# Reviewing a nanobody against a MoaD/ThiS family protein

The starting design is a 120-residue nanobody modelled against a MoaD/ThiS family protein from the TACK group of archaea.

Target: MREPATTDEIYVKVKFTSYLRDLIGRSDAIMKMKDGASVNDLMEILWEKWPIIGKMDLHGEGPIIILLNGKPVGRSVKLNDGDEVELIPPATGG

Starting nanobody: EVQLVESGGGLVQAGGSLRLSCAASGFTLRINDAYWYRQAPGKEREWVAAIRRRRRPTYADSVKGRFTISRDNSKNTVYLQMNSLKPEDTAVYYCNVEVTDGFGVLDDYWGQGTQVTVSS

The predicted pose of the binder on its target:
């Protein structure tokens, strides 16, 4: 168990589902982000770290579905400490 | 492959001191944040101390003033200096280190634990 979170930072768990697990090489990642970060901020970081995510999201494979704590959300939604974000890739056969 | 090895545990009389070490091997990344936890028999693991990059160390109330966490980044090693030990400090002590890459992705590693036993 970690020290309690500070007010400056939040921890968000990202779950890679379906064939993303194999493409990324892991089933999840814990992201240390600044308090106030949005889902969009998270997606931009993920695109930079794992370009395949950005390619799928922007280049004709269909949008990645984003679940925040099990519920579909838009990208302007603010993240909170302990949130879980699930990425569901487009059905392209994999 | 990354491994953490704790050392420095043992049996000590109340009022004594021990210095725990947690040495990281098998990786070249810097330790960003490091933590010590402990688990007494029959109890849940509890946080003891933290040293985060660019921040002052923090401690659980039960150990403040007696324990000091420190690190040597050149050796990828974290320490816990334990002074004025009490029987209630008896536990298996675990180190936990977090490595954060340039994107904020965390990977964390746990040691196997080292036994500290404080006799009255």
């Amino acid at each position: 168990m970690r020290e309690p979170a500070t007010t400056d930072e939040i921890y968000v768990k990202v779950k890679f589902t379906s064939y993303l697990r194999d493409l990324i090489g892991r089933s999840d990642a814990i992201m240390k982000m600044k308090d106030g970060a949005s889902v969009n901020d998270l997606m931009e970081i993920l695109w930079e770290k794992w370009p395949i995510i950005g390619k799928m999201d922007l280049h004709g494979e269909g949008p990645i579905i984003i679940l925040l704590n099990g519920k579909p959300v838009g990208r302007s939604v603010k993240l909170n400490d302990g949130d879980e974000v699930e990425l569901i890739p487009p059905a392209t056969g994999g | 492959e990354v491994q953490l090895v704790e050392s420095g545990g043992g049996l000590v009389q109340a009022g004594g001191s021990l210095r725990l070490s947690c040495a990281a091997s098998g990786f070249t990344l810097r330790i960003n944040d490091a933590y010590w936890y402990r688990q007494a028999p029959g109890k849940e693991r509890e946080w003891v101390a933290a040293i985060r990059r660019r921040r002052r160390p923090t401690y659980a109330d039960s150990v403040k003033g007696r324990f000091t966490i420190s690190r040597d980044n050149s050796k990828n090693t974290v320490y816990l200096q334990m002074n004025s030990l009490k029987p209630e400090d008896t536990a298996v002590y675990y180190c936990n280190v977090e490595v954060t890459d340039g994107f904020g992705v965390l990977d964390d590693y746990w040691g196997q634990g080292t036994q500290v036993t404080v006799s009255s």

Every structure here, and every gain, loss or tie, is a computed estimate rather than a measurement. Numbering runs sequentially along each chain, without an antibody scheme.

The binder's CDR3 lies along a target strand, with G104 and L106 hydrogen-bonding backbone to backbone with target K32 and I30. Binder F103 and V105 rest against the target helix around K49, while binder D33, E98, D101 and D107 form salt bridges with target K32, R2, K49 and R26, respectively. Framework Y37 and W47 meet the target's N-terminal tail.

Each round tests swaps in the nanobody against the parent, the best design so far.

## 1. R55Q+D101K+F103Y+G104Y

This set underperforms in silico, and the starting design remains the parent. No reliable pose emerges, so only the old contacts offer clues. D101K puts a positive charge where an acid paired with target K49, and G104Y adds a ring where the backbone meets target K32. Either could be costly, but neither is separated from the swaps at 55 and 103.

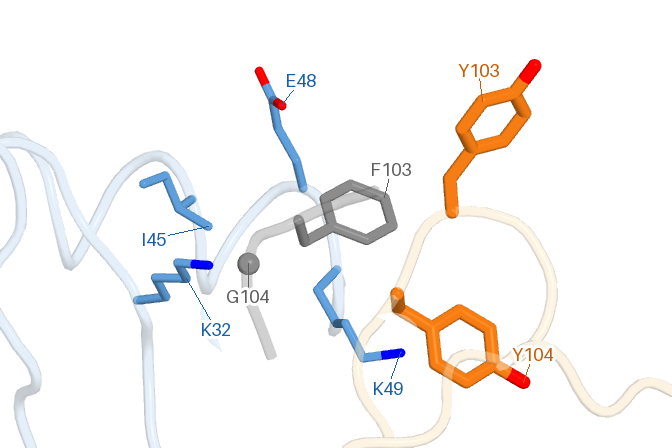
G104Y and F103Y overlaid on the parent's pose near target K32, E48 and K49, with old side chains gray, new ones orange and target residues blue. The close-ups each come from a single predicted structure, whose polar contacts are dashed; the text follows the consensus of the predictions, so the two can differ.

## 2. A50G+D101R

The pair is predicted to be harmless but no improvement, so the parent stays. Binder position 50 grazes target E3 either way. R101 gives up the bridge to target K49, while binder F103 moves from target E48 and K49 to K32 and binder D107 loses target R26. New contacts, binder E98 with target K32 and binder W47 with target P4, may compensate.

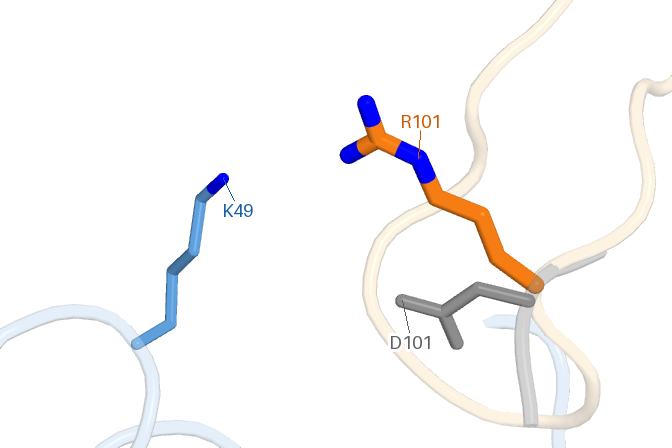
D101R near target K49, with the old binder overlaid on the new pose.

## 3. F103Y+L106V

Together these swaps are expected to enhance affinity, and the variant becomes the parent. Y103 lies against target E48 and K49 as phenylalanine did. V106 keeps the contacts with target Y11, I30 and K32, including the backbone bond to I30, and binder E98 gains a hydrogen bond to target Y11.

Valine's branched side chain favors strand geometry, and tyrosine's hydroxyl suits a charged, exposed surface. Both are plausible reasons for the gain, but neither swap is tested alone.

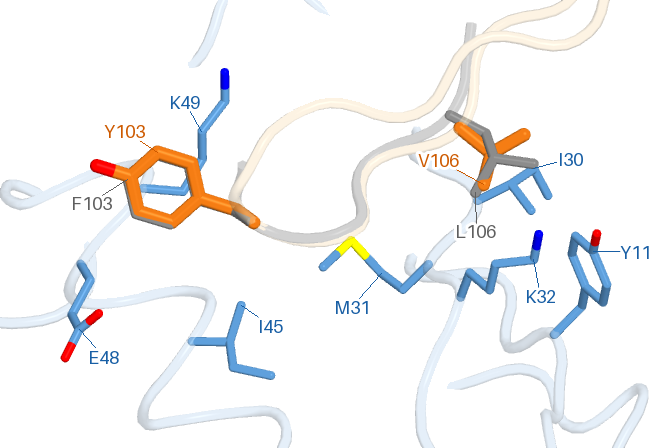
L106V and F103Y beside target Y11, I30, K32, E48 and K49.

## 4. V106L+D107M

The variant is predicted to destabilize the complex severely and is dropped. It has no dependable pose. Leucine at 106 was accommodated in the starting design, so suspicion falls more on D107M, which replaces the acidic partner of target R26 with an uncharged chain. Undoing L106V may add to the cost.

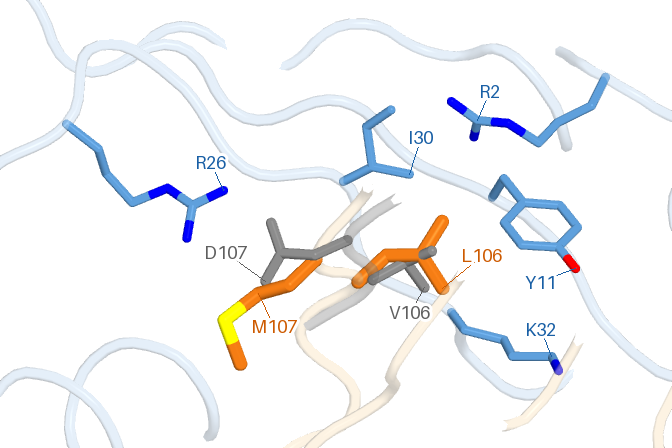
V106L and D107M near target Y11, R26, I30 and K32.

## 5. D33F+E98S+Y103R+V105I

This combination underperforms badly in silico, leaving the parent in place. The model cannot place it with confidence. Serine is probably too short to keep E98's hydrogen bond to target Y11, and R103 brings positive charge toward target K49. I105 adds bulk against target M31 and K49, as F33 does near target Y11. The blame cannot be divided.

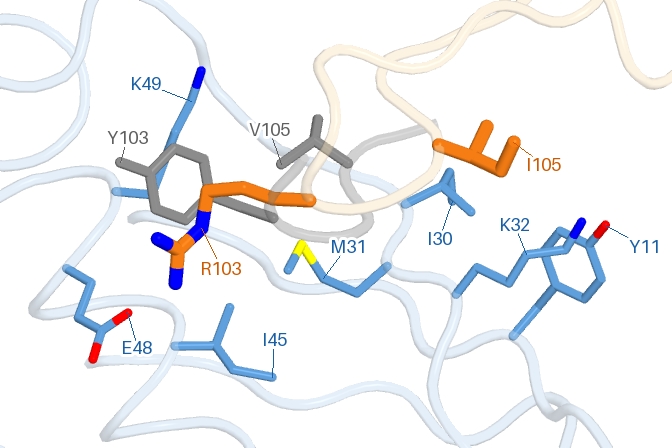
V105I and Y103R overlaid on the parent's pose near target M31, E48 and K49.

## 6. Y35D+E98Q

Predicted affinity is essentially unchanged, and the parent is kept. Binder position 35 loses a marginal contact with target E3. Q98 only brushes target R2 and Y11, without glutamate's hydrogen bond, while binder R52 gains a salt bridge to target E3. The bond to Y11 therefore looks expendable, at least when another contact forms.

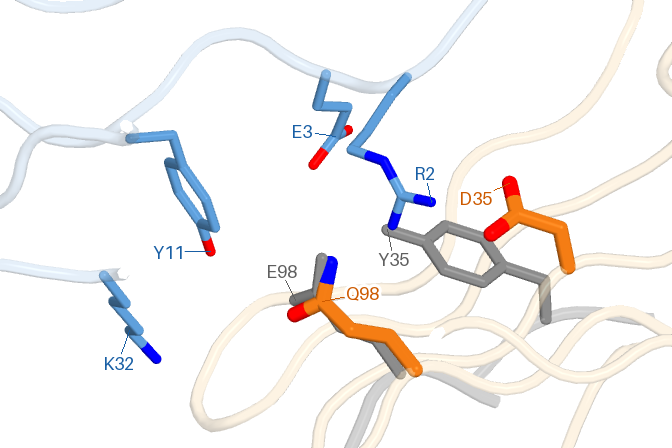
E98Q and Y35D near target R2, E3, Y11 and K32.

## 7. D101N+Y103N

These swaps are expected to reduce affinity sharply and are discarded. No credible pose results. Both alter how the binder meets the target helix: N101 lacks the charge that paired with target K49, and N103 lacks the ring that covered target E48 and K49. Since round 2 tolerates losing the acid, the missing ring is the likelier problem, although the losses may compound.

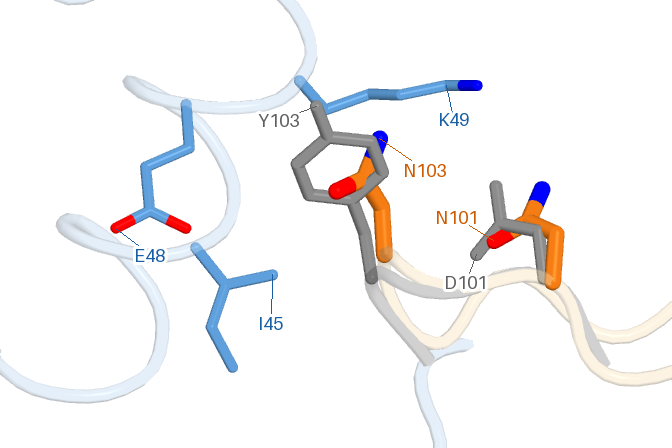
Y103N and D101N beside target I45, E48 and K49.

## 8. D101W+G104F

The pair is predicted to be very harmful, so the parent stands. Its placement is uncertain. Tryptophan removes the bridge to target K49, and phenylalanine occupies the position whose backbone bonds to target K32. Glycine permits close approach and unusual backbone angles, so a ring at 104 may disrupt that pairing, as it may have in round 1.

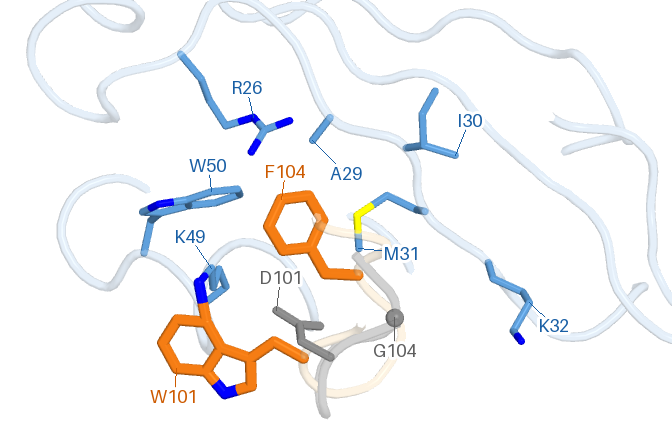
G104F and D101W near target M31, K32, K49 and W50.

## 9. D101E+D108Q

In silico this variant underperforms, and it is set aside. E101 keeps the negative charge but no longer engages target K49, and binder Y103 loses K49 as well. Q108 makes a glancing contact with target I30 and binder R52 gains a bridge to target E9, apparently too little in return. Conserving a charge does not guarantee conserving its salt bridge, perhaps because the longer chain positions it differently.

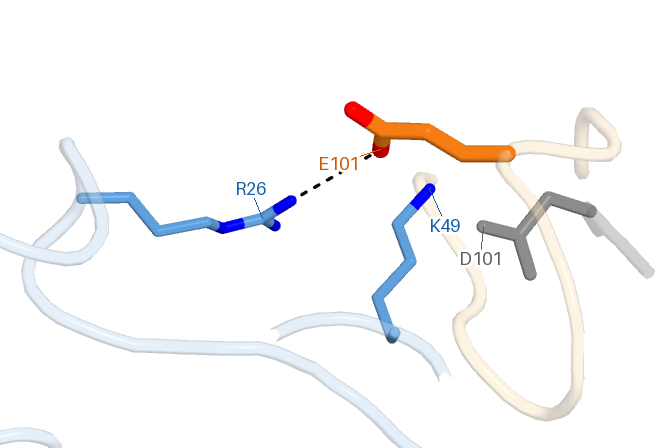
D101E near target R26 and K49.

## 10. D33L+Y35L+T58L+V106F

A large destabilization of the complex is predicted, and nothing carries forward. The variant finds no convincing pose. In the parent, binder positions 33, 35 and 58 touch the target lightly or not at all, whereas V106 nestles among target Y11, I30 and K32. Phenylalanine may be too large for a site that accepts valine and leucine, though the new leucines could also disturb the binder's own surface.

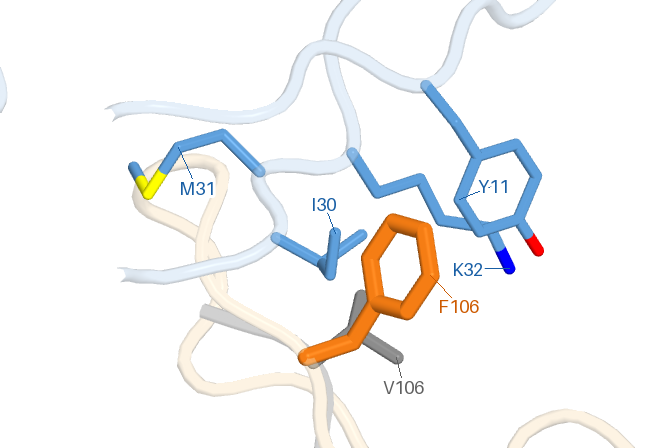
V106F overlaid on the parent's pose among target Y11, I30, M31 and K32.

## 11. R55A+D107G

This pair is expected to reduce affinity greatly, and the parent holds. There is no trustworthy pose to inspect. Alanine removes the long binder side chain that lay against target T6. Glycine removes the partner of target R26 and may loosen the backbone next to V106. With round 4, this suggests that D107 matters, though round 2 shows that its bridge can lapse without a net penalty.

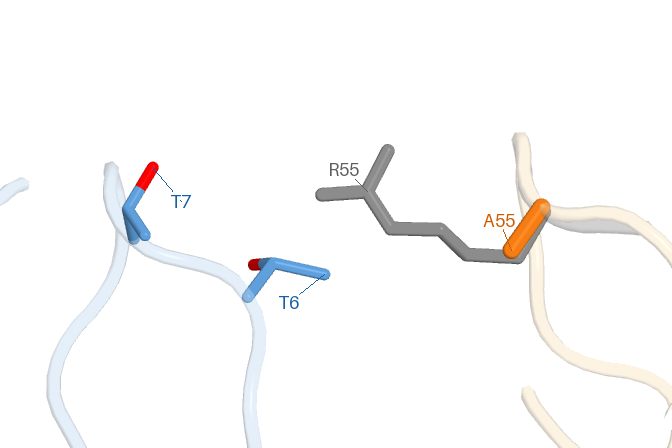
R55A overlaid on the parent's pose near target T6 and T7.

## 12. R52I+Y103K

The variant underperforms by a wide margin in silico and is rejected. Its binding mode is unresolved. Isoleucine cannot make R52's side-chain hydrogen bond to the backbone of target P4, and K103 replaces a ring with a positive charge beside target K49. Every nonaromatic residue tried at 103 belongs to a heavy loss, but always alongside other swaps.

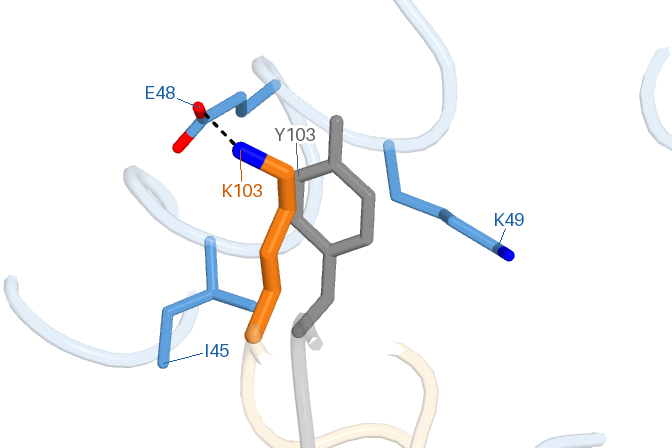
Y103K beside target I45, E48 and K49.

## 13. L29V+R54Y

These swaps are predicted to be neutral and are not retained. Neither binder position holds a lasting contact with the target before or after, which fits the tie. Binder R52 gains a salt bridge to target E3, again without an overall benefit.

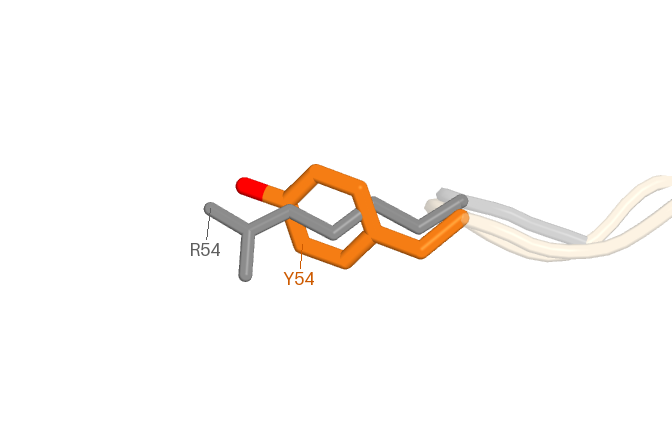
R54Y with the old binder overlaid on the new pose and no target residue close enough to draw.

## 14. A34M+D108Y

The pair is predicted to stabilize the complex and joins the parent. Binder position 34 stays out of contact, while Y108 now skims target Y11 and I30. Elsewhere, binder W47 settles against target R2 and binder R52 pairs with target E3.

Tyrosine may suit the edge of this hydrophobic patch better than aspartate, and methionine may improve packing within the nanobody. The modest contact changes do not fully explain the gain.

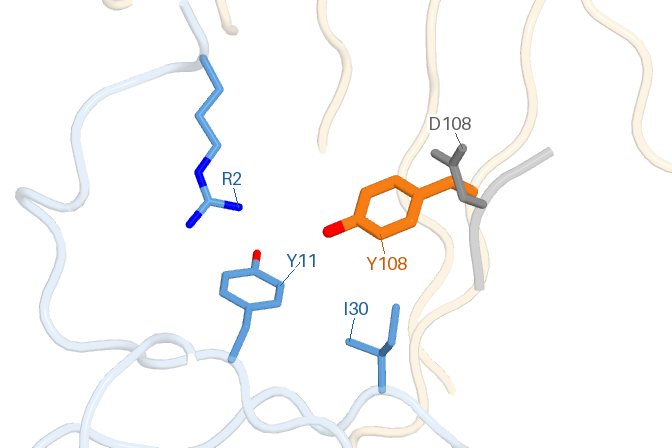
D108Y near target R2, Y11 and I30.

## 15. D33W+R52A+T58R+G104I

This set is predicted to be strongly harmful and goes no further. The model settles on no clear pose. In the current parent, D33 pairs with target K32, while R52 and T58 both engage target E3. The swaps replace all of these side chains and put a branched residue at 104. Crowding there would fit rounds 1 and 8, but remains an inference.

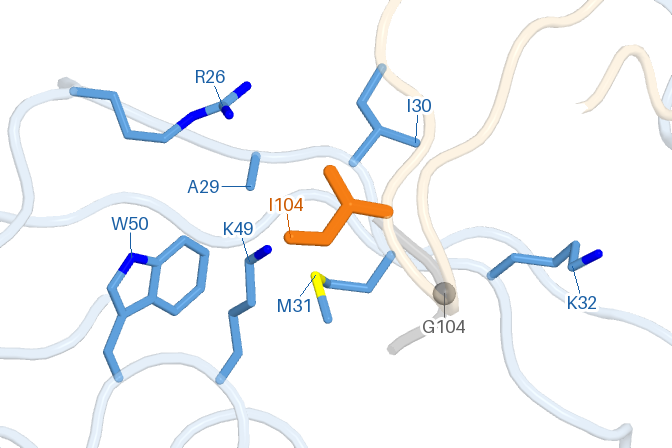
G104I near target I30, M31, K32, K49 and W50.

## 16. R30G+D33N+V99I+T100V

The combination outperforms in silico and becomes the new parent. Binder positions 30 and 99 remain out of contact. N33 trades the salt bridge to target K32 for light contact with target Y11 and K32. V100 presses against K32, which threonine only grazed, and binder Y37 gains a hydrogen bond to the backbone of target R2.

Lysine has a hydrocarbon stem as well as a charged tip. Valine may cover that stem while binder E98 pairs with the tip, making D33's charge dispensable. No single swap can be credited.

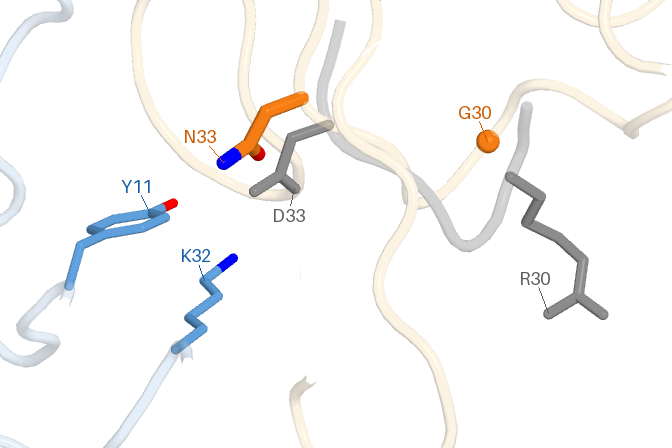
D33N and R30G, shown with target Y11 and K32.

## 17. Y35W+E98R+V100I+Y108L

These swaps are expected to reduce affinity substantially, so the parent is unchanged. W35 gains a hydrogen bond to target E3, and I100 keeps contact with target K32. However, R98 loses the bridge to K32 and the hydrogen bond to target Y11, L108 leaves the interface, and binder Y37 releases target M1 and R2. Given the tie with glutamine in round 6, reversing the charge at 98 may be costlier than removing it, though the lost tail contacts could matter as much.

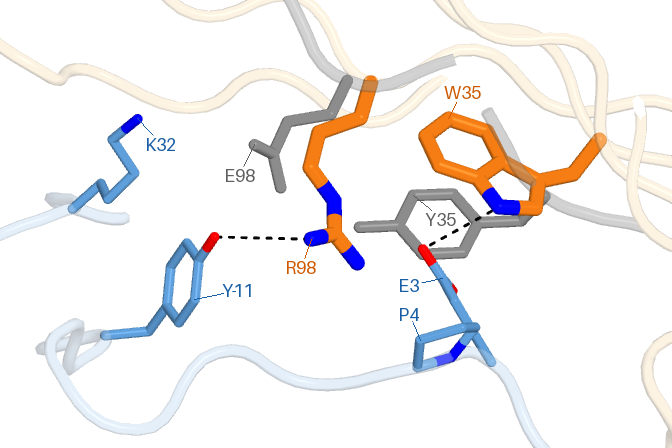
E98R and Y35W near target E3, P4, Y11 and K32.

## 18. V100R+D101S

The pair is predicted to destabilize the complex markedly and is not kept. R100 still lies against target K32 but brings a like charge close to it. S101 keeps only a faint contact with target K49 in place of the salt bridge, and binder Y37 loses target R2. Repulsion at one lysine and lost attraction at the other plausibly combine.

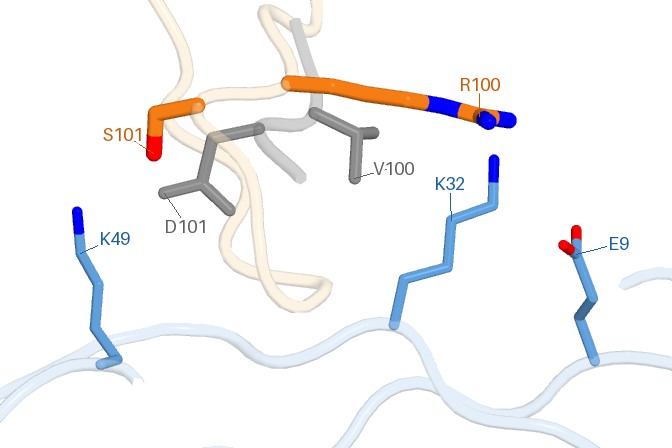
V100R and D101S near target E9, K32 and K49.

## What the predictions favor

The best design comes from round 16 and carries R30G+D33N+A34M+V99I+T100V+F103Y+L106V+D108Y. It far outperforms the start in silico, with a moderately confident predicted interface.

Best nanobody: EVQLVESGGGLVQAGGSLRLSCAASGFTLGINNMYWYRQAPGKEREWVAAIRRRRRPTYADSVKGRFTISRDNSKNTVYLQMNSLKPEDTAVYYCNVEIVDGYGVVDYYWGQGTQVTVSS

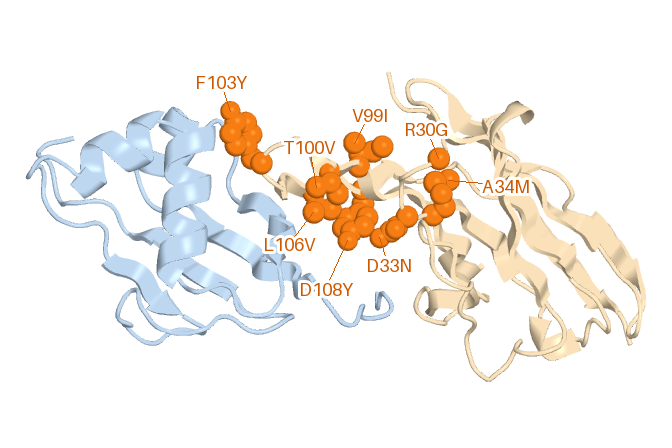
The whole final complex, with the target pale blue, the binder pale orange and side chains that differ from the start as orange spheres.

Because every round combines swaps, preferences at single positions are inferred. The predictions favor a CDR3 that pairs its backbone with target I30 and K32, using glycine at binder 104 and a compact hydrophobic residue such as valine at 106. Binder V105 sits against target M31 and K49, an aromatic ring at 103 covers target E48 and K49, and valine at 100 lines target K32.

Around this core, the models favor acids facing the target's basic residues: binder E98 with K32 and neighboring Y11, D101 with K49, and D107 with R26. Individual bridges can sometimes be traded for other contacts. Framework Y37 and W110 supply aromatic surfaces for the target's N-terminus, and binder R55 pairs with target D8.

The predictions argue against adding a side chain at 104, a ring at 106, a nonaromatic residue at 103, removal of the acid at 107, and positive charge at 98 or 100 beside target K32. They favor keeping the CDR3 core and refining it with conservative swaps and changes at its margins.